# Side chains at the interface of a minibinder and a head-to-tail stopper

The target was the head-to-tail stopper of an unclassified Dolichocephalovirinae virus, or possibly one domain of it: MRAILRRAIRQAFLALGDIPVKATYKVKTSDSVYDPETGTSSTPSQLIDLPLVAFTRFTVKEMDRDPKIAAKDVKVLFPMEDLGREPSEDDTVIDNKGREWEIVRVLGEPSEQLGMLQCRLS

The starting design was a minibinder of 66 residues in three helices: SDESERAQLALLERIISAIADILRQRGRTEKVDRFLSRAREIMRSKPPDEVLDAILELLDEFAKDD

All structures and outcomes here were predicted by computer, and none was tested in the laboratory.

The site centred on a target helix with a nonpolar face formed by Ile4, Leu5, Ala8, Ile9, Ala12, Ala15 and Leu16. Nearby lay a target loop bearing Asp18 and Ile19, and strands bearing Thr56, Leu77 and Leu114. The binder's first helix touched the target helix and reached toward the strands, while its third helix ran along the side bearing target Arg7 and Gln11. Each variant was made from the working design, meaning the best design up to that point.

## The first helix and its neighbours

The edit Ile22Tyr replaced a binder side chain that rested against target Leu16, Ile19 and Thr56. Predicted affinity decreased sharply, and the edit was dropped. The variant could not be placed reliably on the target, so any explanation is an inference, but a long ring with a polar tip may have been too much for this mostly nonpolar hollow.

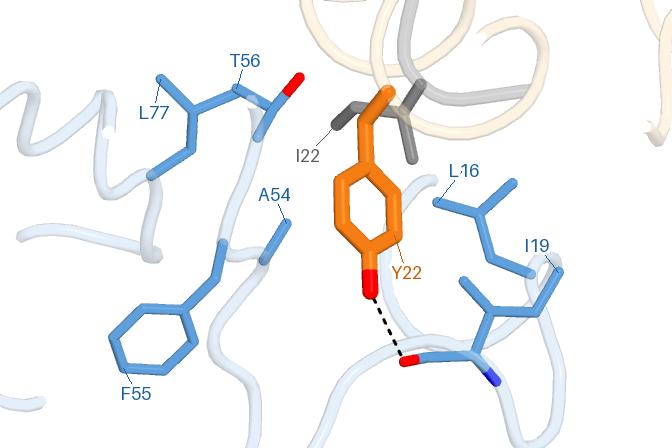
Ile22Tyr is shown with the old side chain in gray, the new one in orange, and target residues including Leu16, Ile19 and Thr56 in blue. Only one of the repeated predictions is pictured each time, with dashes for its possible hydrogen bonds; the description keeps to bonds found in a majority of the models.

Leu11Arg put a positive charge where the binder's leucine had touched target Leu5 and Gln113. It was predicted to be tolerated, with no real gain, and was not kept. The arginine still met target Leu5, although binder Gln8 and Leu52 no longer did. Its hydrocarbon stem probably stood in for part of the leucine.

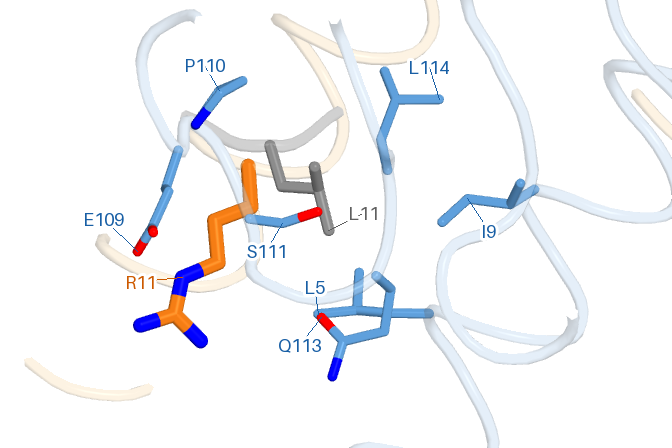
Leu11Arg is shown near target Leu5, Ile9, Glu109 and Gln113.

Gln8Asn and Lys31Phe came together. Binder Gln8 had lain against target Met1 and Leu5, and Lys31, in the second helix, had hydrogen-bonded to the backbone of target Ala15. The pair was predicted to be damaging and was discarded. No dependable model of the complex emerged. A phenylalanine side chain cannot form that bond and asparagine has less reach than glutamine, so either edit could have contributed.

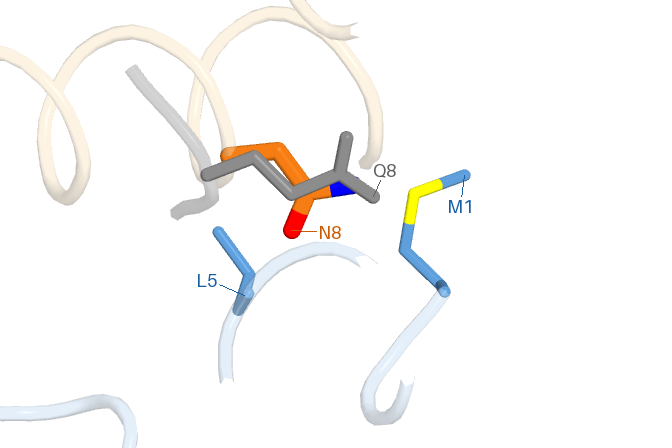
Gln8Asn is shown beside target Met1 and Leu5.

The next variant combined Leu23Tyr, Lys31Glu and Leu59Phe. The old residues had respectively contacted target Leu16, the backbone of target Ala15, and a patch of target Ala8, Gln11 and Ala12. A large decrease in predicted affinity ruled it out, and its binding geometry was uncertain. Glutamate cannot donate lysine's hydrogen bond, and phenylalanine may have crowded the closely paired helices, but the effects were not separated.

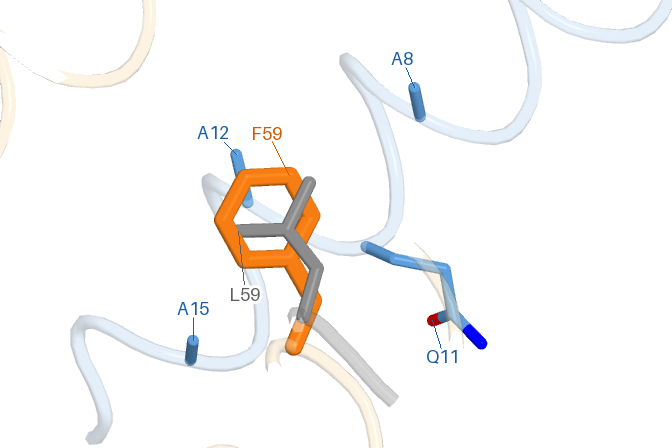
Leu59Phe is shown opposite target Ala8, Gln11, Ala12 and Ala15.

Leu23Ile changed only the branching of the binder side chain that touched target Leu16. Predicted affinity decreased, so leucine stayed. There was no trustworthy pose from which to read new contacts. Isoleucine branches nearer the backbone, which perhaps fitted less well among the neighbours it had in the starting design.

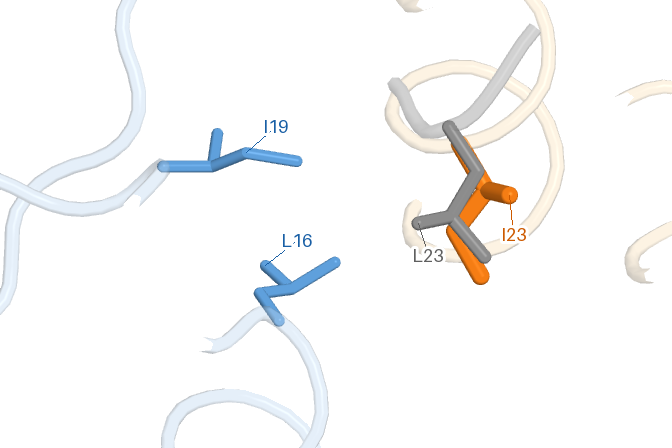
Leu23Ile is shown next to target Leu16 and Ile19.

Asp21Arg and Gln25Arg altered adjacent turns of the first helix. Binder Asp21 had only grazed target Thr59, whereas Gln25 had lain against target Arg57 and hydrogen-bonded to its backbone. The variant was predicted to be severely damaging and was set aside. Its position on the target was unresolved, but added positive charge so near target Arg57 could have been repulsive.

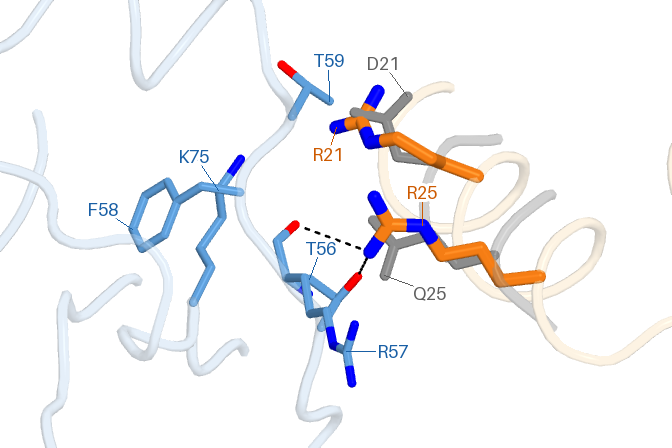
Gln25Arg and Asp21Arg are shown with target Arg57, Thr59 and Lys75.

## The third helix and the ends of the chain

Leu56Ile was paired with Asp66Asn. Binder Leu56 had contacted target Ile4, Arg7 and Ala8, while the terminal Asp66 had no stable partner. Predicted affinity increased, and both edits entered the working design. Ile56 retained target Ile4 and Ala8, and Asn66 now hydrogen-bonded to the backbone of target Leu14 and lay against target Gly17. Unlike aspartate, asparagine can donate a hydrogen bond to a backbone carbonyl. That offers a plausible reason, although neither edit was tested alone.

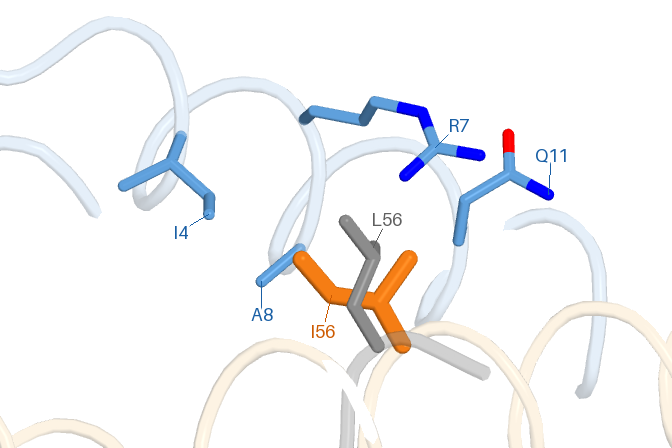
Leu56Ile is shown alongside target Ile4, Arg7, Ala8 and Gln11.

Arg28Trp, Leu59Val and Ala63Arg followed. The binder's loop residue Arg28 had formed a salt bridge with target Asp18 and touched target Ile19. Binder Leu59 had covered target Ala8, Gln11 and Ala12, and Ala63 had met target Leu14. Predicted affinity decreased steeply, and the working design stood. No credible pose was obtained. Losing the salt bridge, shortening a central side chain and enlarging a small one were all possible costs.

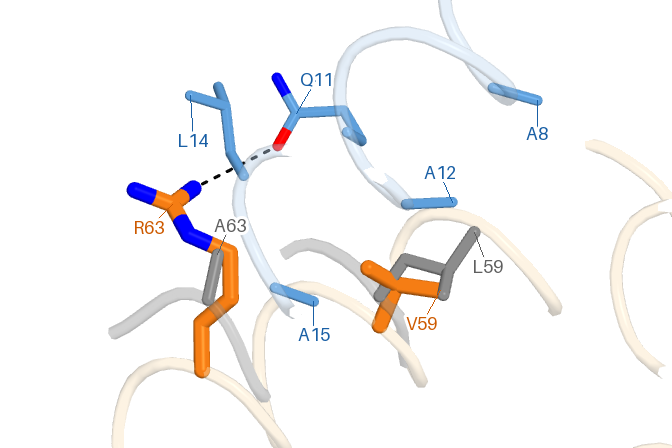
Leu59Val and Ala63Arg are shown with target Ala8, Gln11, Ala12, Leu14 and Ala15.

Asp2Pro changed a residue at the beginning of the binder's first helix that had no lasting contact with the target. The edit was predicted to be advantageous and was carried forward. Proline made no lasting contact either, so the interface did not explain the gain. Proline often suits the start of a helix, and the benefit may have lain in the binder's own fold.

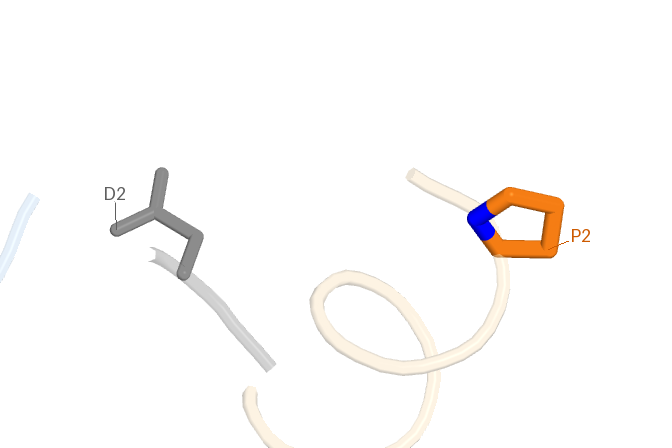
Asp2Pro is shown with the old binder laid onto the new pose and no target residue close enough to draw.

## The rim and the nonpolar centre

Asp21Tyr was combined with Leu52Ile. In the working design, binder Asp21 sat near the like charge of target Glu62, and Leu52 touched target Ile4 and Leu5. The pair was predicted to be very damaging and was rejected. Tyr21 reached target Arg57 and Thr59 and bonded to the Arg57 backbone, while binder Arg14 and Ala63 picked up target Met116 and Ala15. However, Ile52 lost target Leu5, and binder Ile56 lost a contact with target Arg7 that had reappeared in the working design. Gains at the rim may not have repaid poorer packing along the target helix.

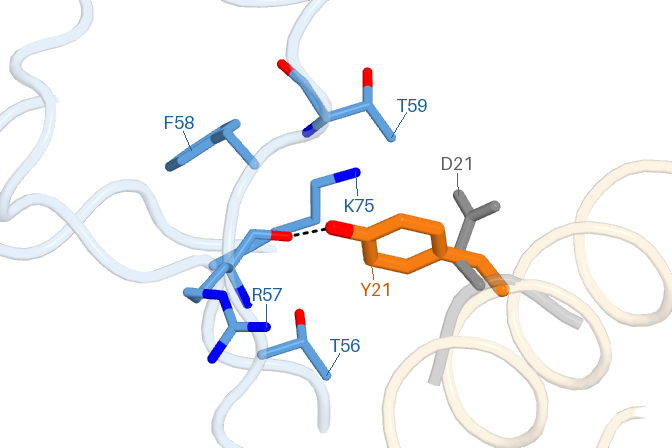
Asp21Tyr is shown near target Arg57, Thr59 and Lys75.

Gln8Phe placed an aromatic ring where the binder's glutamine had met target Met1 and Leu5. Predicted affinity decreased greatly, and glutamine was retained. The ring kept the same partners and binder Ala63 gained target Ala15, but binder Leu52 lost target Leu5 and Asn66 lost its bond to target Leu14. Extra bulk at one end may have shifted the binder along the whole interface.

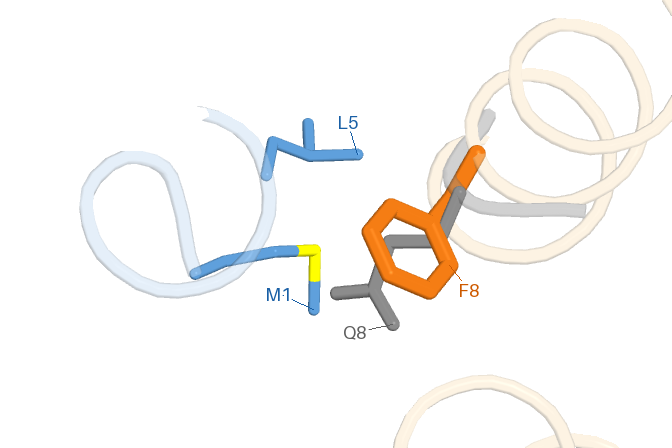
Gln8Phe is shown against target Met1 and Leu5.

Ile15Leu and Arg26Ala both fell in the first helix. Binder Ile15 had touched target Ile9, while Arg26 had touched target Ile19 and hydrogen-bonded to the backbone of target Phe55. An increase in predicted affinity made this the working design. Leu15 spread across target Ala8, Ile9, Ala12 and Leu114, Ala26 still met target Ile19, and binder Arg14 gained target Met116. Leucine may have filled the nonpolar centre better, though the credit could not be divided. The arginine's hydrogen bond was dispensable in this combination.

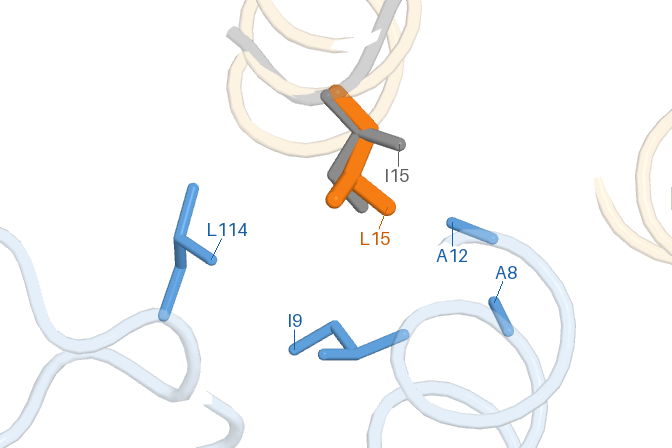
Ile15Leu is shown among target Ala8, Ile9, Ala12 and Leu114.

Lys31Leu removed the binder amine that bonded to the backbone of target Ala15. It was predicted to be damaging, so lysine remained. Leucine found no steady partner, binder Ala26 parted from target Ile19, and the salt bridge from binder Asp60 to target Arg7 disappeared, although binder Ala63 gained target Ala15. This suggested that a donor near that backbone was useful, consistent with the earlier variants containing Lys31Phe and Lys31Glu.

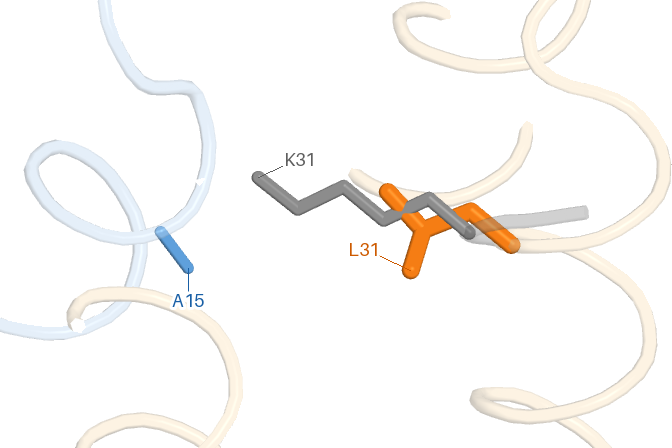
Lys31Leu is shown with target Ala15.

Leu11Phe, Asp21Glu and Asp60Ser were made together. Binder Leu11 had by now been touching target Leu5, Ile9 and Gln113, and Asp21 had no persistent contact. Binder Asp60 had formed the salt bridge with target Arg7, and had both touched and hydrogen-bonded to target Gln11. Predicted affinity increased greatly, and all three edits were adopted.

Phe11 lay against target Leu5, Ile9 and Ser111, Glu21 reached target Thr59, and Ser60 kept the bond to target Gln11 without the salt bridge. Binder Ile22 gained target Ala54, while binder Gln8, Arg14 and Leu15 lost target Leu5, Met116 and Ile9, respectively. The ring may have covered the nonpolar patch more fully, and glutamate's reach may have helped, but no edit was isolated.

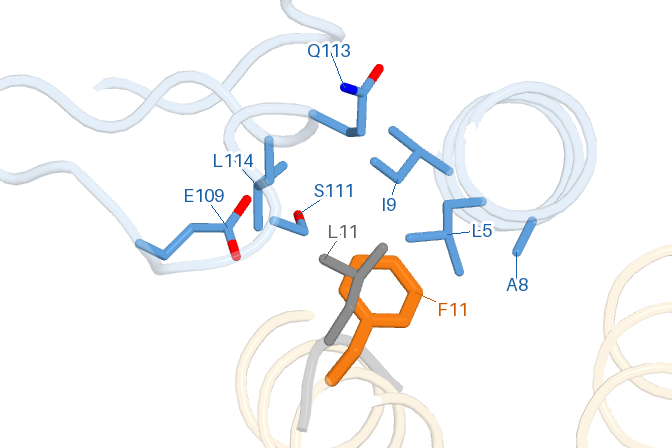
Leu11Phe is shown with target Leu5, Ala8, Ile9, Ser111 and Gln113.

## Around the two ends of the target helix

Another variant carried Ala18Ile, Leu23Tyr and Val51Lys. Binder Ala18 had brushed target Leu77, Leu23 had rested on target Leu16, and Val51 had no regular contact. The combination was predicted to be advantageous and became the working design. Ile18 only skimmed target Leu77 and Leu114, and Lys51 found no partner. Tyr23 lay across target Leu16 and Ile19 and took over the bond to the target Ala15 backbone from binder Lys31.

Nearby, binder Phe11 gained target Ala8, binder Ile22 exchanged target Ala54 for Ile19 and Leu77, and the binder's own Ile19 lost target Leu16. Tyrosine plausibly suited this end of the target helix by offering both a ring and a donor. The earlier loss with Leu23Tyr may therefore have reflected its companion edits or its different surroundings.

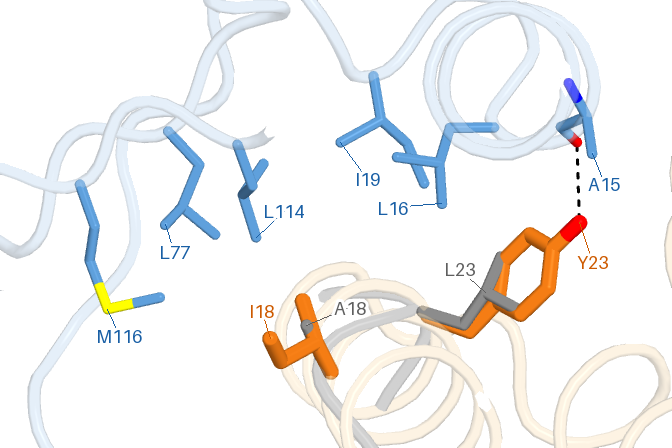
Leu23Tyr and Ala18Ile are shown with target Ala15, Leu16, Ile19, Leu77 and Leu114.

Leu52Val and Ser60Gly trimmed the third helix, where the leucine had touched target Ile4 and the serine had bonded to target Gln11. Predicted affinity was essentially unchanged, and the edits were not taken up. Valine still reached target Ile4, while glycine was left with only a glancing contact with target Gln11. The serine's hydrogen bond thus seemed to matter little, unless the two edits offset each other.

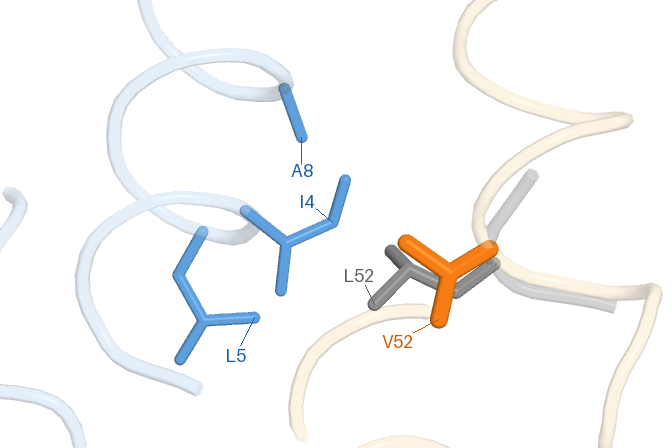
Leu52Val is shown beside target Ile4, Leu5 and Ala8.

Arg14Met came with Tyr23Ile. Binder Arg14 had formed a salt bridge with target Glu109 and touched target Pro110, while Tyr23 had engaged target Ala15, Leu16 and Ile19. The pair was predicted to be tolerated but brought no gain, and was not kept. Met14 rested against target Glu109, and Ile23 retained only target Leu16. Binder Ile19 regained target Leu16, binder Ile22 traded target Ile19 for Ala54, and binder Lys31 resumed its bond to target Ala15. Such compensation, in a much altered design, may explain why isoleucine was acceptable here although Leu23Ile had been damaging at the start.

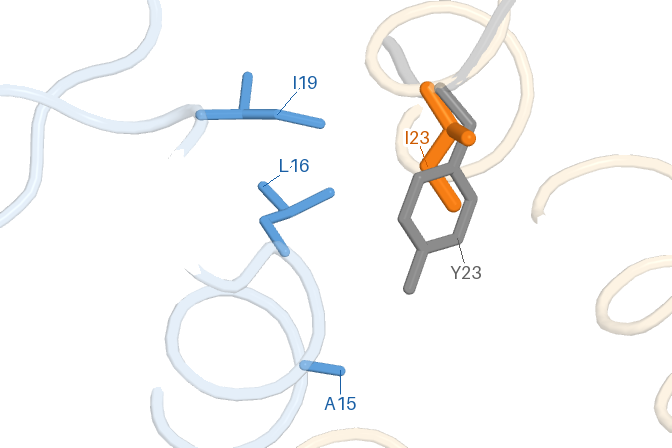
Tyr23Ile is shown near target Ala15, Leu16 and Ile19.

## The interface as a whole

The best design overall was the variant that added Ala18Ile, Leu23Tyr and Val51Lys, having inherited Asp2Pro, Leu11Phe, Ile15Leu, Asp21Glu, Arg26Ala, Leu56Ile, Asp60Ser and Asp66Asn. Its predicted affinity was far above that of the starting design, and its interface was modelled with confidence.

Its sequence was: SPESERAQLAFLERLISIIAEIYRQAGRTEKVDRFLSRAREIMRSKPPDEKLDAIIELLSEFAKDN

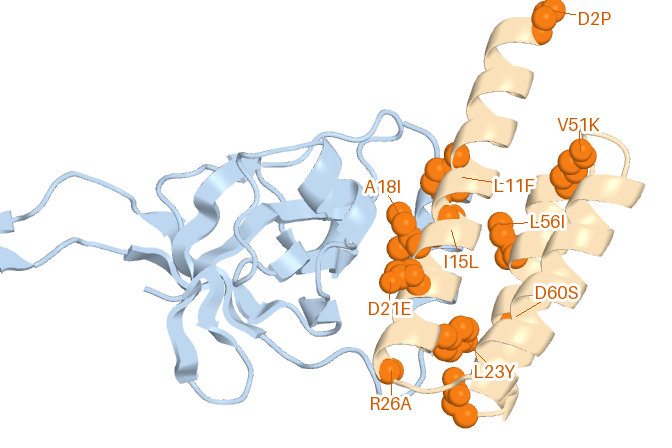
The final complex is shown with the target in pale blue, the binder in pale orange and the side chains that differ from the start as orange spheres.

The predictions favored nonpolar cover for the target helix. On the binder this meant phenylalanine at 11, medium-sized aliphatic side chains at 15, 19 and 22 in the first helix, and similar ones at 52, 56 and 59 in the third. They also favored hydrogen-bond donors for the backbone of target Leu14 and Ala15, supplied by binder Asn66 and by Tyr23 or Lys31. At the rim, the best design kept binder Gln25 against target Arg57 and Arg28 against target Asp18, whereas the salt bridges from binder positions 14 and 60 appeared replaceable.

The predictions most clearly disfavored tyrosine at binder position 22, phenylalanine at 8, and removing the donor at 31 with no substitute in place. Less certainly, because the edits came in groups, they argued against resizing binder Leu59, replacing Arg28, or introducing arginine at 21, 25 or 63, tyrosine at 21 or isoleucine at 52.